Binder substitutions against restriction endonuclease subunit S

The target is restriction endonuclease subunit S from Cyanophyceae.

Target sequence: MALPSNFDDLLNQIGIELNELNSILSQSIKIVRERINLFPENIILMQIYSTLNNYALFAQNTQRRTQEAIEYLANSENISEENIREFGEDLSEQLGRIIEAKIVVNTIRNRLEK

Starting binder sequence: MISPEVERRLAAAPYVGARWILKNPGLSRRSLRRAARYLEESEASFVVVRAFLRRVDSSDLGSPAN

Predicted structure:
Amino acid sequence: MALPSNFDDLLNQIGIELNELNSILSQSIKIVRERINLFPENIILMQIYSTLNNYALFAQNTQRRTQEAIEYLANSENISEENIREFGEDLSEQLGRIIEAKIVVNTIRNRLEK
Amino acid sequence: MISPEVERRLAAAPYVGARWILKNPGLSRRSLRRAARYLEESEASFVVVRAFLRRVDSSDLGSPAN
Repeated sequence: MALPSNFDDLLNQIGIELNELNSILSQSIKIVRERINLFPENIILMQIYSTLNNYALFAQNTQRRTQEAIEYLANSENISEENIREFGEDLSEQLGRIIEAKIVVNTIRNRLEK
Repeated sequence: MISPEVERRLAAAPYVGARWILKNPGLSRRSLRRAARYLEESEASFVVVRAFLRRVDSSDLGSPAN
């Protein structure tokens, strides 16, 4: 596989951040579901729950797309430099969005635990 | 009020996403426009996300034990 020198680092970072994000999401969703059972009229809890589920879907979709990109690059014999560059740009942007998501979900988790 | 640290990290996250694009030695006008678009979208998202986190922070979420 002939990838740019930073590609492996990028993929490794994405994997690490996704694992952490999924862990915080699972914990936070569990907490908010229990809290909704205690306070079923609290609209903010329902909004938090909806937001966390949207992030969980994002994390699942990102993991799938990343794996598909890896398999595509590994199985393709004639990938242009432009396509490789575009994949790198896509992965870089995904990493930024994963980091943002992790910060948001962790902030919500911390607030739920107060 | 969400912490200044959280606000700073949220504002910085898009620049992590743009770093690979901007550090590429073959950076083209297309790549620069792509990075600018990504950063613009991230700024709009940041406004919405910050407002939501402030609402969460200021709201009564209930206490599991009191």

All structures and outcomes here are computed predictions, plausible but untested by experiment.

1. Would changing the binder's Ala13 to Ile and Ser59 to Ala be a gain or a loss for binding? Result: a large predicted loss against the starting design, which serves as the reference. In helix 1, Ile13 keeps target Glu100 but trades Ile99 for Gly96 and Ile103, and binder Val16 also loses target Ile99. Ala59 preserves the serine's loop contacts, so the bulkier isoleucine is the likelier cause.

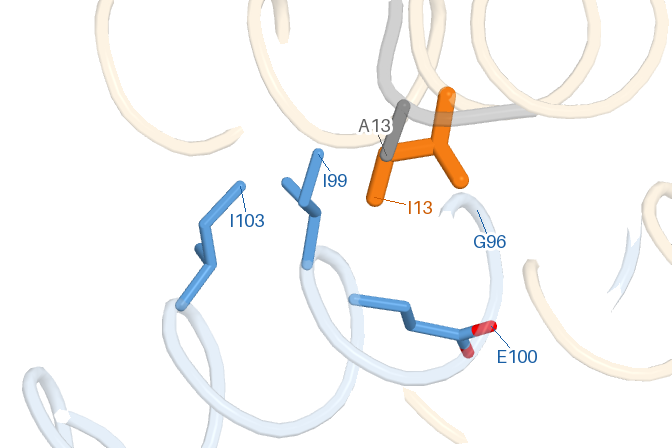
Ala13 to Ile, old side chain gray and new orange, with target Gly96, Ile99, Glu100 and Ile103 in blue. In every panel, a dashed line is a polar contact in that particular model; the discussion ignores those that don't recur across predictions.

2. Do Leu10 to Lys and Ala13 to Met give the binder better affinity than the reference has? Result: no, far poorer predicted affinity. These helix 1 residues originally cover target Ile99, Glu100 and Ile103. The variant cannot be placed reliably; perhaps added charge and bulk suit this mostly nonpolar patch badly.

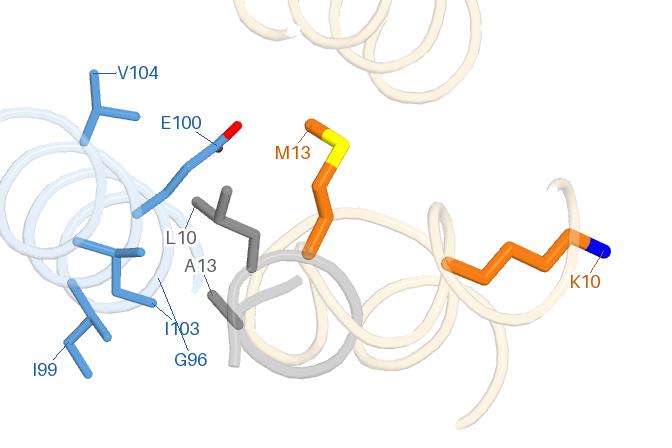
Leu10 to Lys and Ala13 to Met, with target Ile99, Glu100 and Ile103.

3. Does a binder with Gly17 to Ser, Trp20 to Glu and Phe52 to Leu represent an improvement? Result: no, a large predicted regression. In the reference, Trp20 lies against target Asn6, Leu10, Gly88 and Ser92, and Phe52 against target Gln47, Ile48 and Thr51. The new contacts are uncertain, but removing both aromatic side chains plausibly buries less surface.

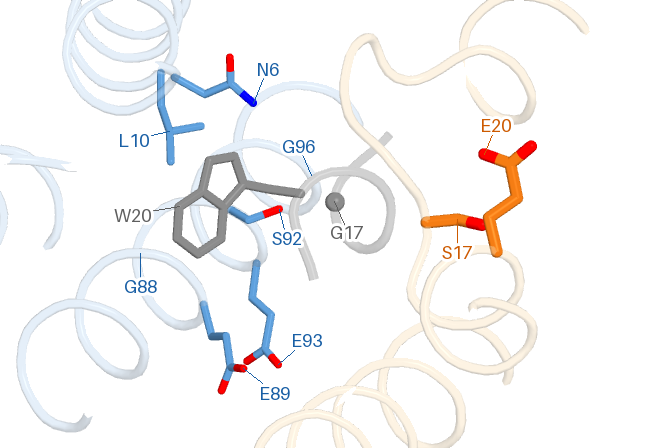
Gly17 to Ser and Trp20 to Glu, overlaid on the reference pose, with target Asn6, Leu10 and Ser92.

4. What are the binder substitutions Gly17 to Thr and Tyr38 to Gln likely to do to binding? Result: likely diminish it greatly. Gly17 grazes target Ser92, Glu93 and Gly96, where a branched side chain may not fit. Glutamine also lacks the ring that Tyr38 rests on target Glu93 and Arg97. No dependable arrangement emerges to test either idea.

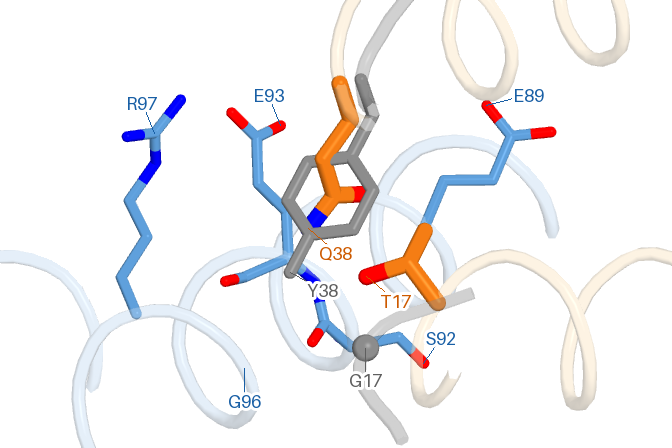
Gly17 to Thr and Tyr38 to Gln, with target Ser92, Glu93, Gly96 and Arg97.

5. Does the binder tolerate Arg9 to Ile, Trp20 to His and Tyr38 to Lys without loss of affinity? Result: no, much predicted affinity is lost. Arg9 originally leans on target Ile103, while the variant's contacts are unresolved. Histidine may underfill the tryptophan's site, and Lys38 may repel target Arg97.

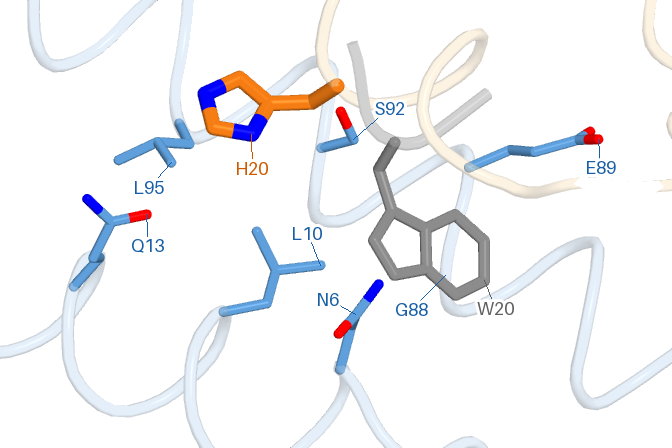
Trp20 to His, overlaid on the reference pose, with target Asn6, Leu10, Gly88 and Ser92.

6. With Ser31 to Thr, Arg34 to Asp and Phe52 to Lys in the binder's helix 2, is binding stronger or weaker? Result: predicted to be much weaker. Ser31 hydrogen-bonds to target Glu89, and Arg34 forms salt bridges with target Glu89, Asp90 and Glu93. The variant has no clear placement, but aspartate probably repels these acids, and lysine seems a poor partner for target Ile48.

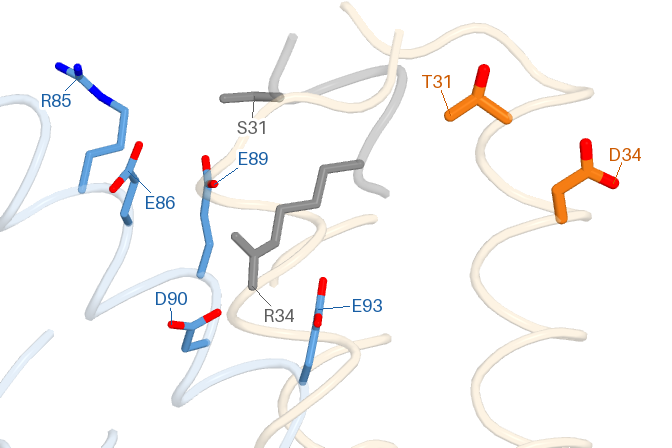
Ser31 to Thr and Arg34 to Asp, overlaid on the reference pose, with target Glu89, Asp90 and Glu93.

7. Would Val56 to Arg and Pro64 to Lys be a gain or a loss for the binder? Result: a large loss in predicted binding. Val56 sits against target Ile48 and Arg111, while loop residue Pro64 skims target Arg35 and Leu38. Both substitutions would bring positive charge near a target arginine, though the resulting geometry is uncertain.

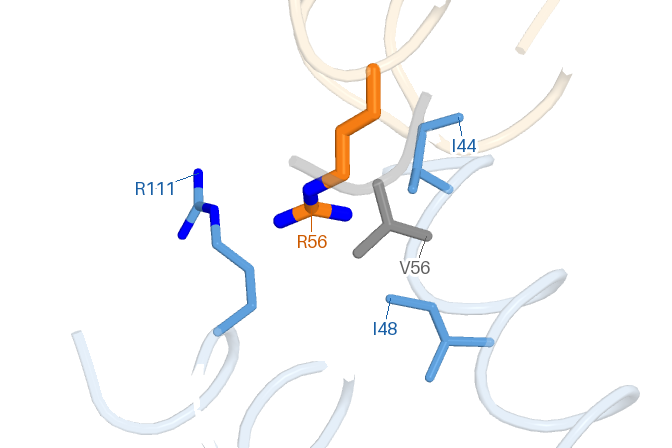
Val56 to Arg, overlaid on the reference pose, with target Ile44, Ile48 and Arg111.

8. Do Ala13 to Glu and Ser45 to Lys give the binder better affinity than the reference has? Result: no, poorer predicted affinity. Glu13 loses the alanine's contact with target Ile99 and puts negative charge beside target Glu100. Lys45 turns a hydrogen bond to that glutamate into a salt bridge, but approaches target Arg97. The like-charge pairings may outweigh the new bridge.

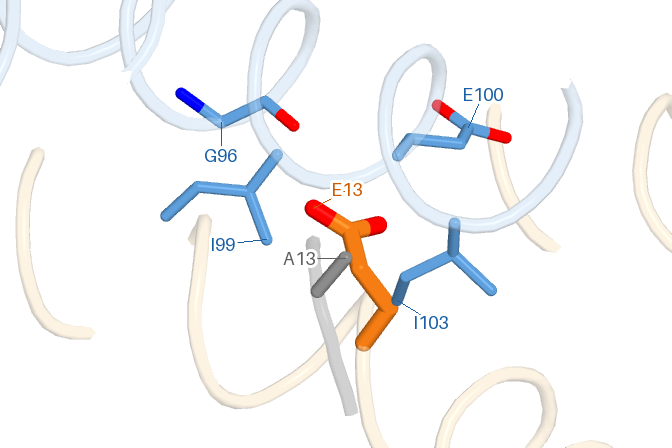
Ala13 to Glu, with target Ile99, Glu100 and Ile103.

9. Does a binder with Ala13 to Tyr and Leu61 to Glu represent an improvement? Result: no, a large predicted regression. Loop residue Leu61 nestles among target Ile44, Leu45, Ile48, Arg111 and Leu112, a largely hydrophobic pocket where burying a carboxylate should be costly. Tyr13 may add crowding, but the variant's position is too uncertain to tell.

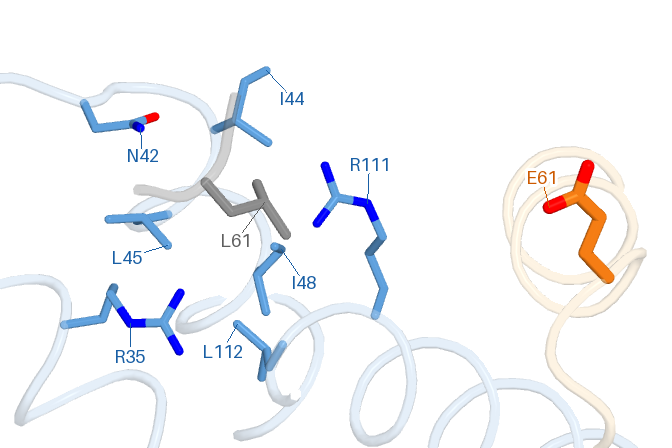
Leu61 to Glu, overlaid on the reference pose, with target Ile44, Leu45, Ile48 and Leu112.

10. What are Ser31 to Phe and Phe52 to Leu, in the binder's helix 2, likely to do to binding? Result: likely diminish it sharply. Phenylalanine cannot supply the serine's hydrogen bond to target Glu89, and leucine may cover target Gln47, Ile48 and Thr51 less fully than a ring. Neither new side chain is reliably located.

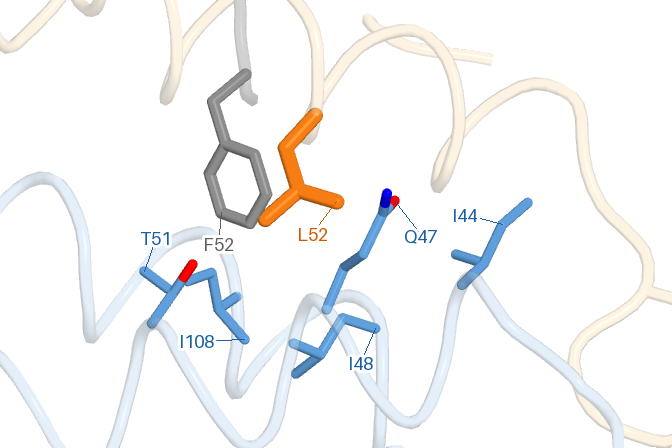
Phe52 to Leu, with target Gln47, Ile48 and Thr51.

11. Does the binder tolerate Asn24 to Ser and Pro64 to Arg without loss of affinity? Result: no, predicted affinity falls steeply. Asn24, in helix 1, only brushes target Arg85, and Pro64 is similarly peripheral. The variant finds no settled position, and these light contacts do not explain so large a loss.

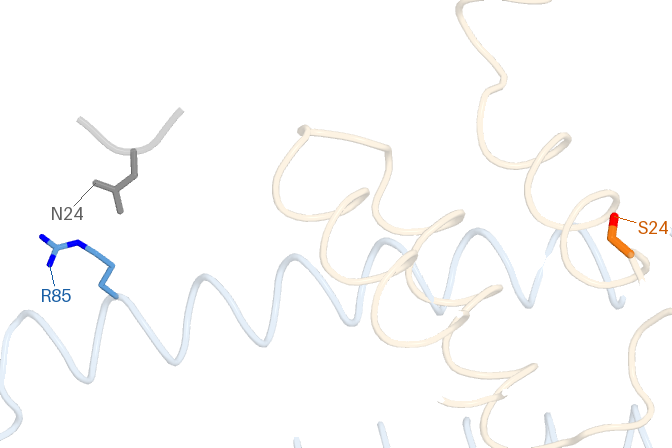
Asn24 to Ser, overlaid on the reference pose, with target Arg85.

12. With Arg9 to Phe, Arg34 to His and Val56 to Tyr in the binder, is binding stronger or weaker? Result: much weaker, by prediction. Mostly uncharged histidine is unlikely to replace Arg34's salt bridges, and the other rings may crowd target Ile103 and Ile48. The modelled complex is too doubtful to separate these effects.

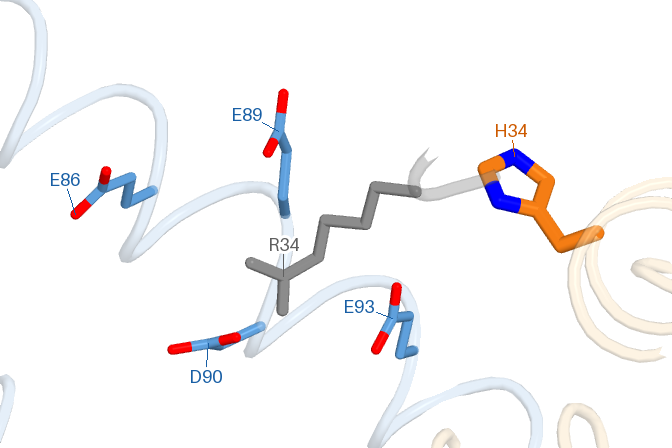
Arg34 to His, overlaid on the reference pose, with target Glu89, Asp90 and Glu93.

13. Would Arg34 to His, Val56 to Asp and Ser59 to Phe be a gain or a loss for the binder? Result: a large loss in predicted binding. Besides removing the bridging arginine, this round would put charge against target Ile48 and bulk where Ser59 meets target Ile44 and Arg111. Any of these could contribute, as the new contacts are unclear.

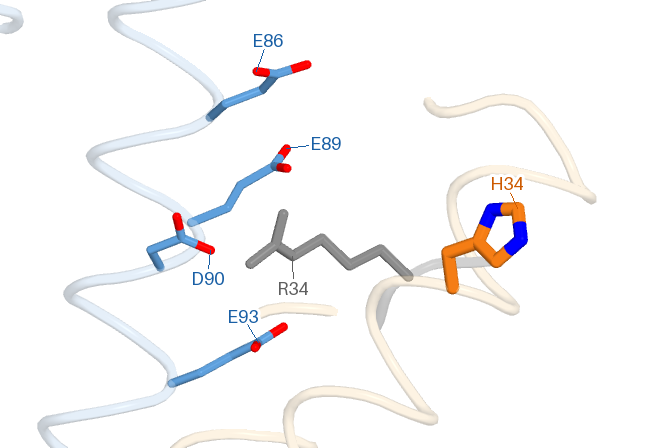
Arg34 to His, overlaid on the reference pose, with target Glu86, Glu89, Asp90 and Glu93.

14. Do Ala44 to Arg and Val49 to Gln give the binder better affinity than the reference has? Result: yes, better predicted affinity. In helix 2, Gln49 settles against target Val104, which the shorter valine hardly reaches, while position 44 has no lasting target contact before or after. Binder Tyr38 and Ser42 gain hydrogen bonds to target Arg97, and binder Ser45 loses its bond to target Glu100. A closer fit may explain the gain, though neither substitution is tested alone. Both join the reference.

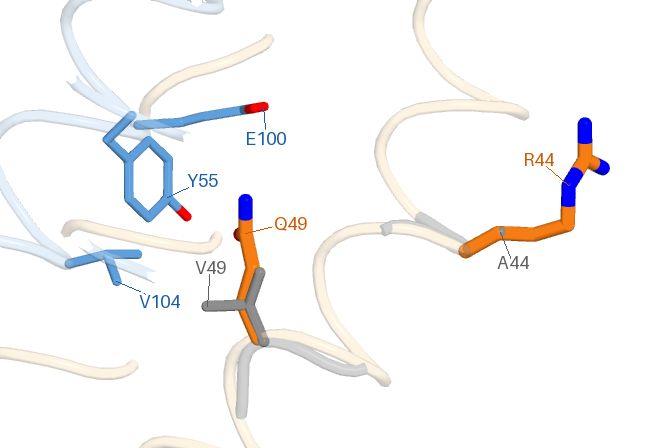
Ala44 to Arg and Val49 to Gln, with target Tyr55, Glu100 and Val104.

15. Does a binder with Pro25 to Ser, Tyr38 to Phe and Asp57 to Ala represent an improvement? Result: yes, a predicted improvement in binding. Where proline only skims target Arg85, Ser25 rests on it and hydrogen-bonds to target Glu89, a partner binder Ser31 gives up. Phe38 stays against target Glu93 and Arg97, but positions 38 and 57 lose backbone hydrogen bonds to target Arg97 and Arg111, respectively. Binder Trp20 gains contact with target Leu95, suggesting that helix 1 seats better. All three substitutions enter the reference, their separate contributions unknown.

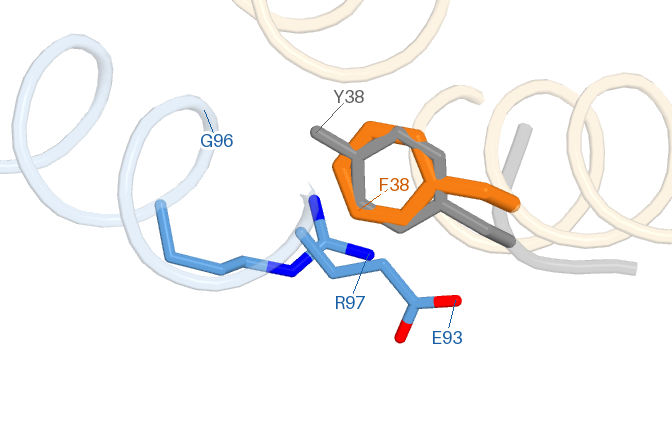
Tyr38 to Phe, with target Glu93, Gly96 and Arg97.

16. What are the binder substitutions Arg9 to Leu, Asn24 to Gly and Arg55 to Glu likely to do to binding? Result: likely diminish it greatly. Asn24 now hydrogen-bonds to target Ser92 and the backbone of target Gly88, while Arg9 and Arg55 lie on target Ile103 and Ile44. The variant's placement is unreliable, but glycine has no side chain for such bonds and may loosen helix 1.

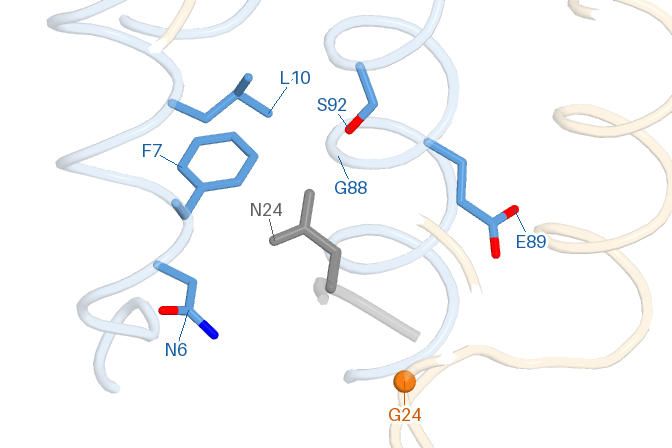
Asn24 to Gly, overlaid on the reference pose, with target Gly88, Glu89 and Ser92.

17. Does the binder tolerate Arg19 to Ala, Lys23 to Arg and Glu43 to Ala without loss of affinity? Result: yes, predicted affinity is about unchanged. Arg19 and Glu43 have no stable target contacts to lose. Arg23 retains little of the lysine's hold on target Asn6, but new contacts, including binder Val6 on target Thr107, may compensate. The reference stays as it is.

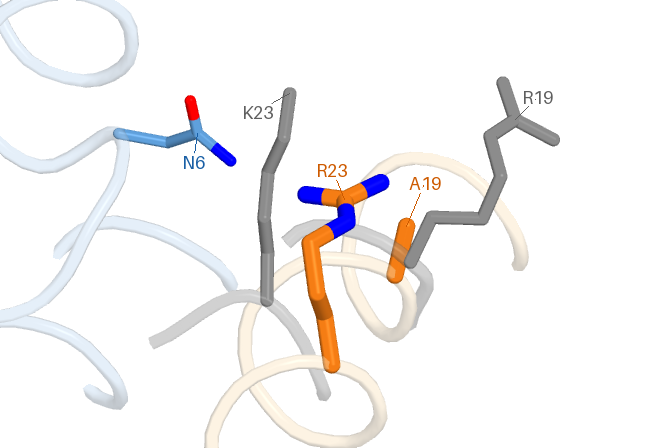
Arg19 to Ala and Lys23 to Arg, with target Asn6.

The best design comes from round 15 and is predicted to bind far better than the start. It carries Pro25 to Ser, Tyr38 to Phe, Ala44 to Arg, Val49 to Gln and Asp57 to Ala.

Final binder sequence: MISPEVERRLAAAPYVGARWILKNSGLSRRSLRRAARFLEESERSFVVQRAFLRRVASSDLGSPAN

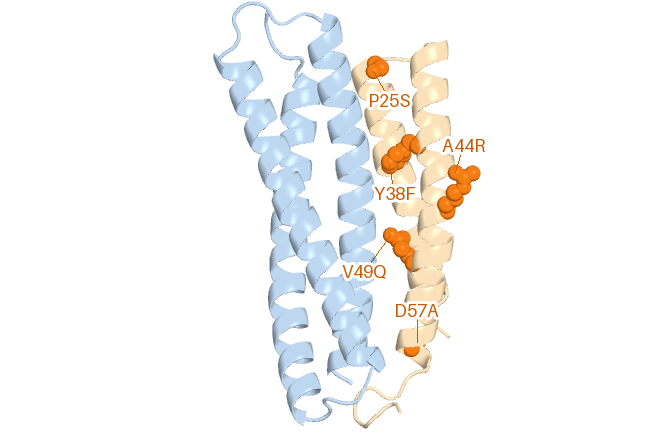
The final complex, target pale blue and binder pale orange, with side chains that differ from the start as orange spheres.

Because substitutions always come in groups here, each position's preference is an inference. The predictions favor a binder with aromatic rings at 20, 38 and 52, small residues at 13 and 17, and nonpolar Leu10, Val56 and Leu61 against the target's hydrophobic patches. They also favor binder Arg34 facing the target's acidic Glu89, Asp90 and Glu93, hydrogen-bonding side chains at binder positions 24 and 25, and Gln49 reaching target Val104. They disfavor enlarging the small residues, removing the rings, putting charge at the nonpolar positions, and setting like charges across the interface.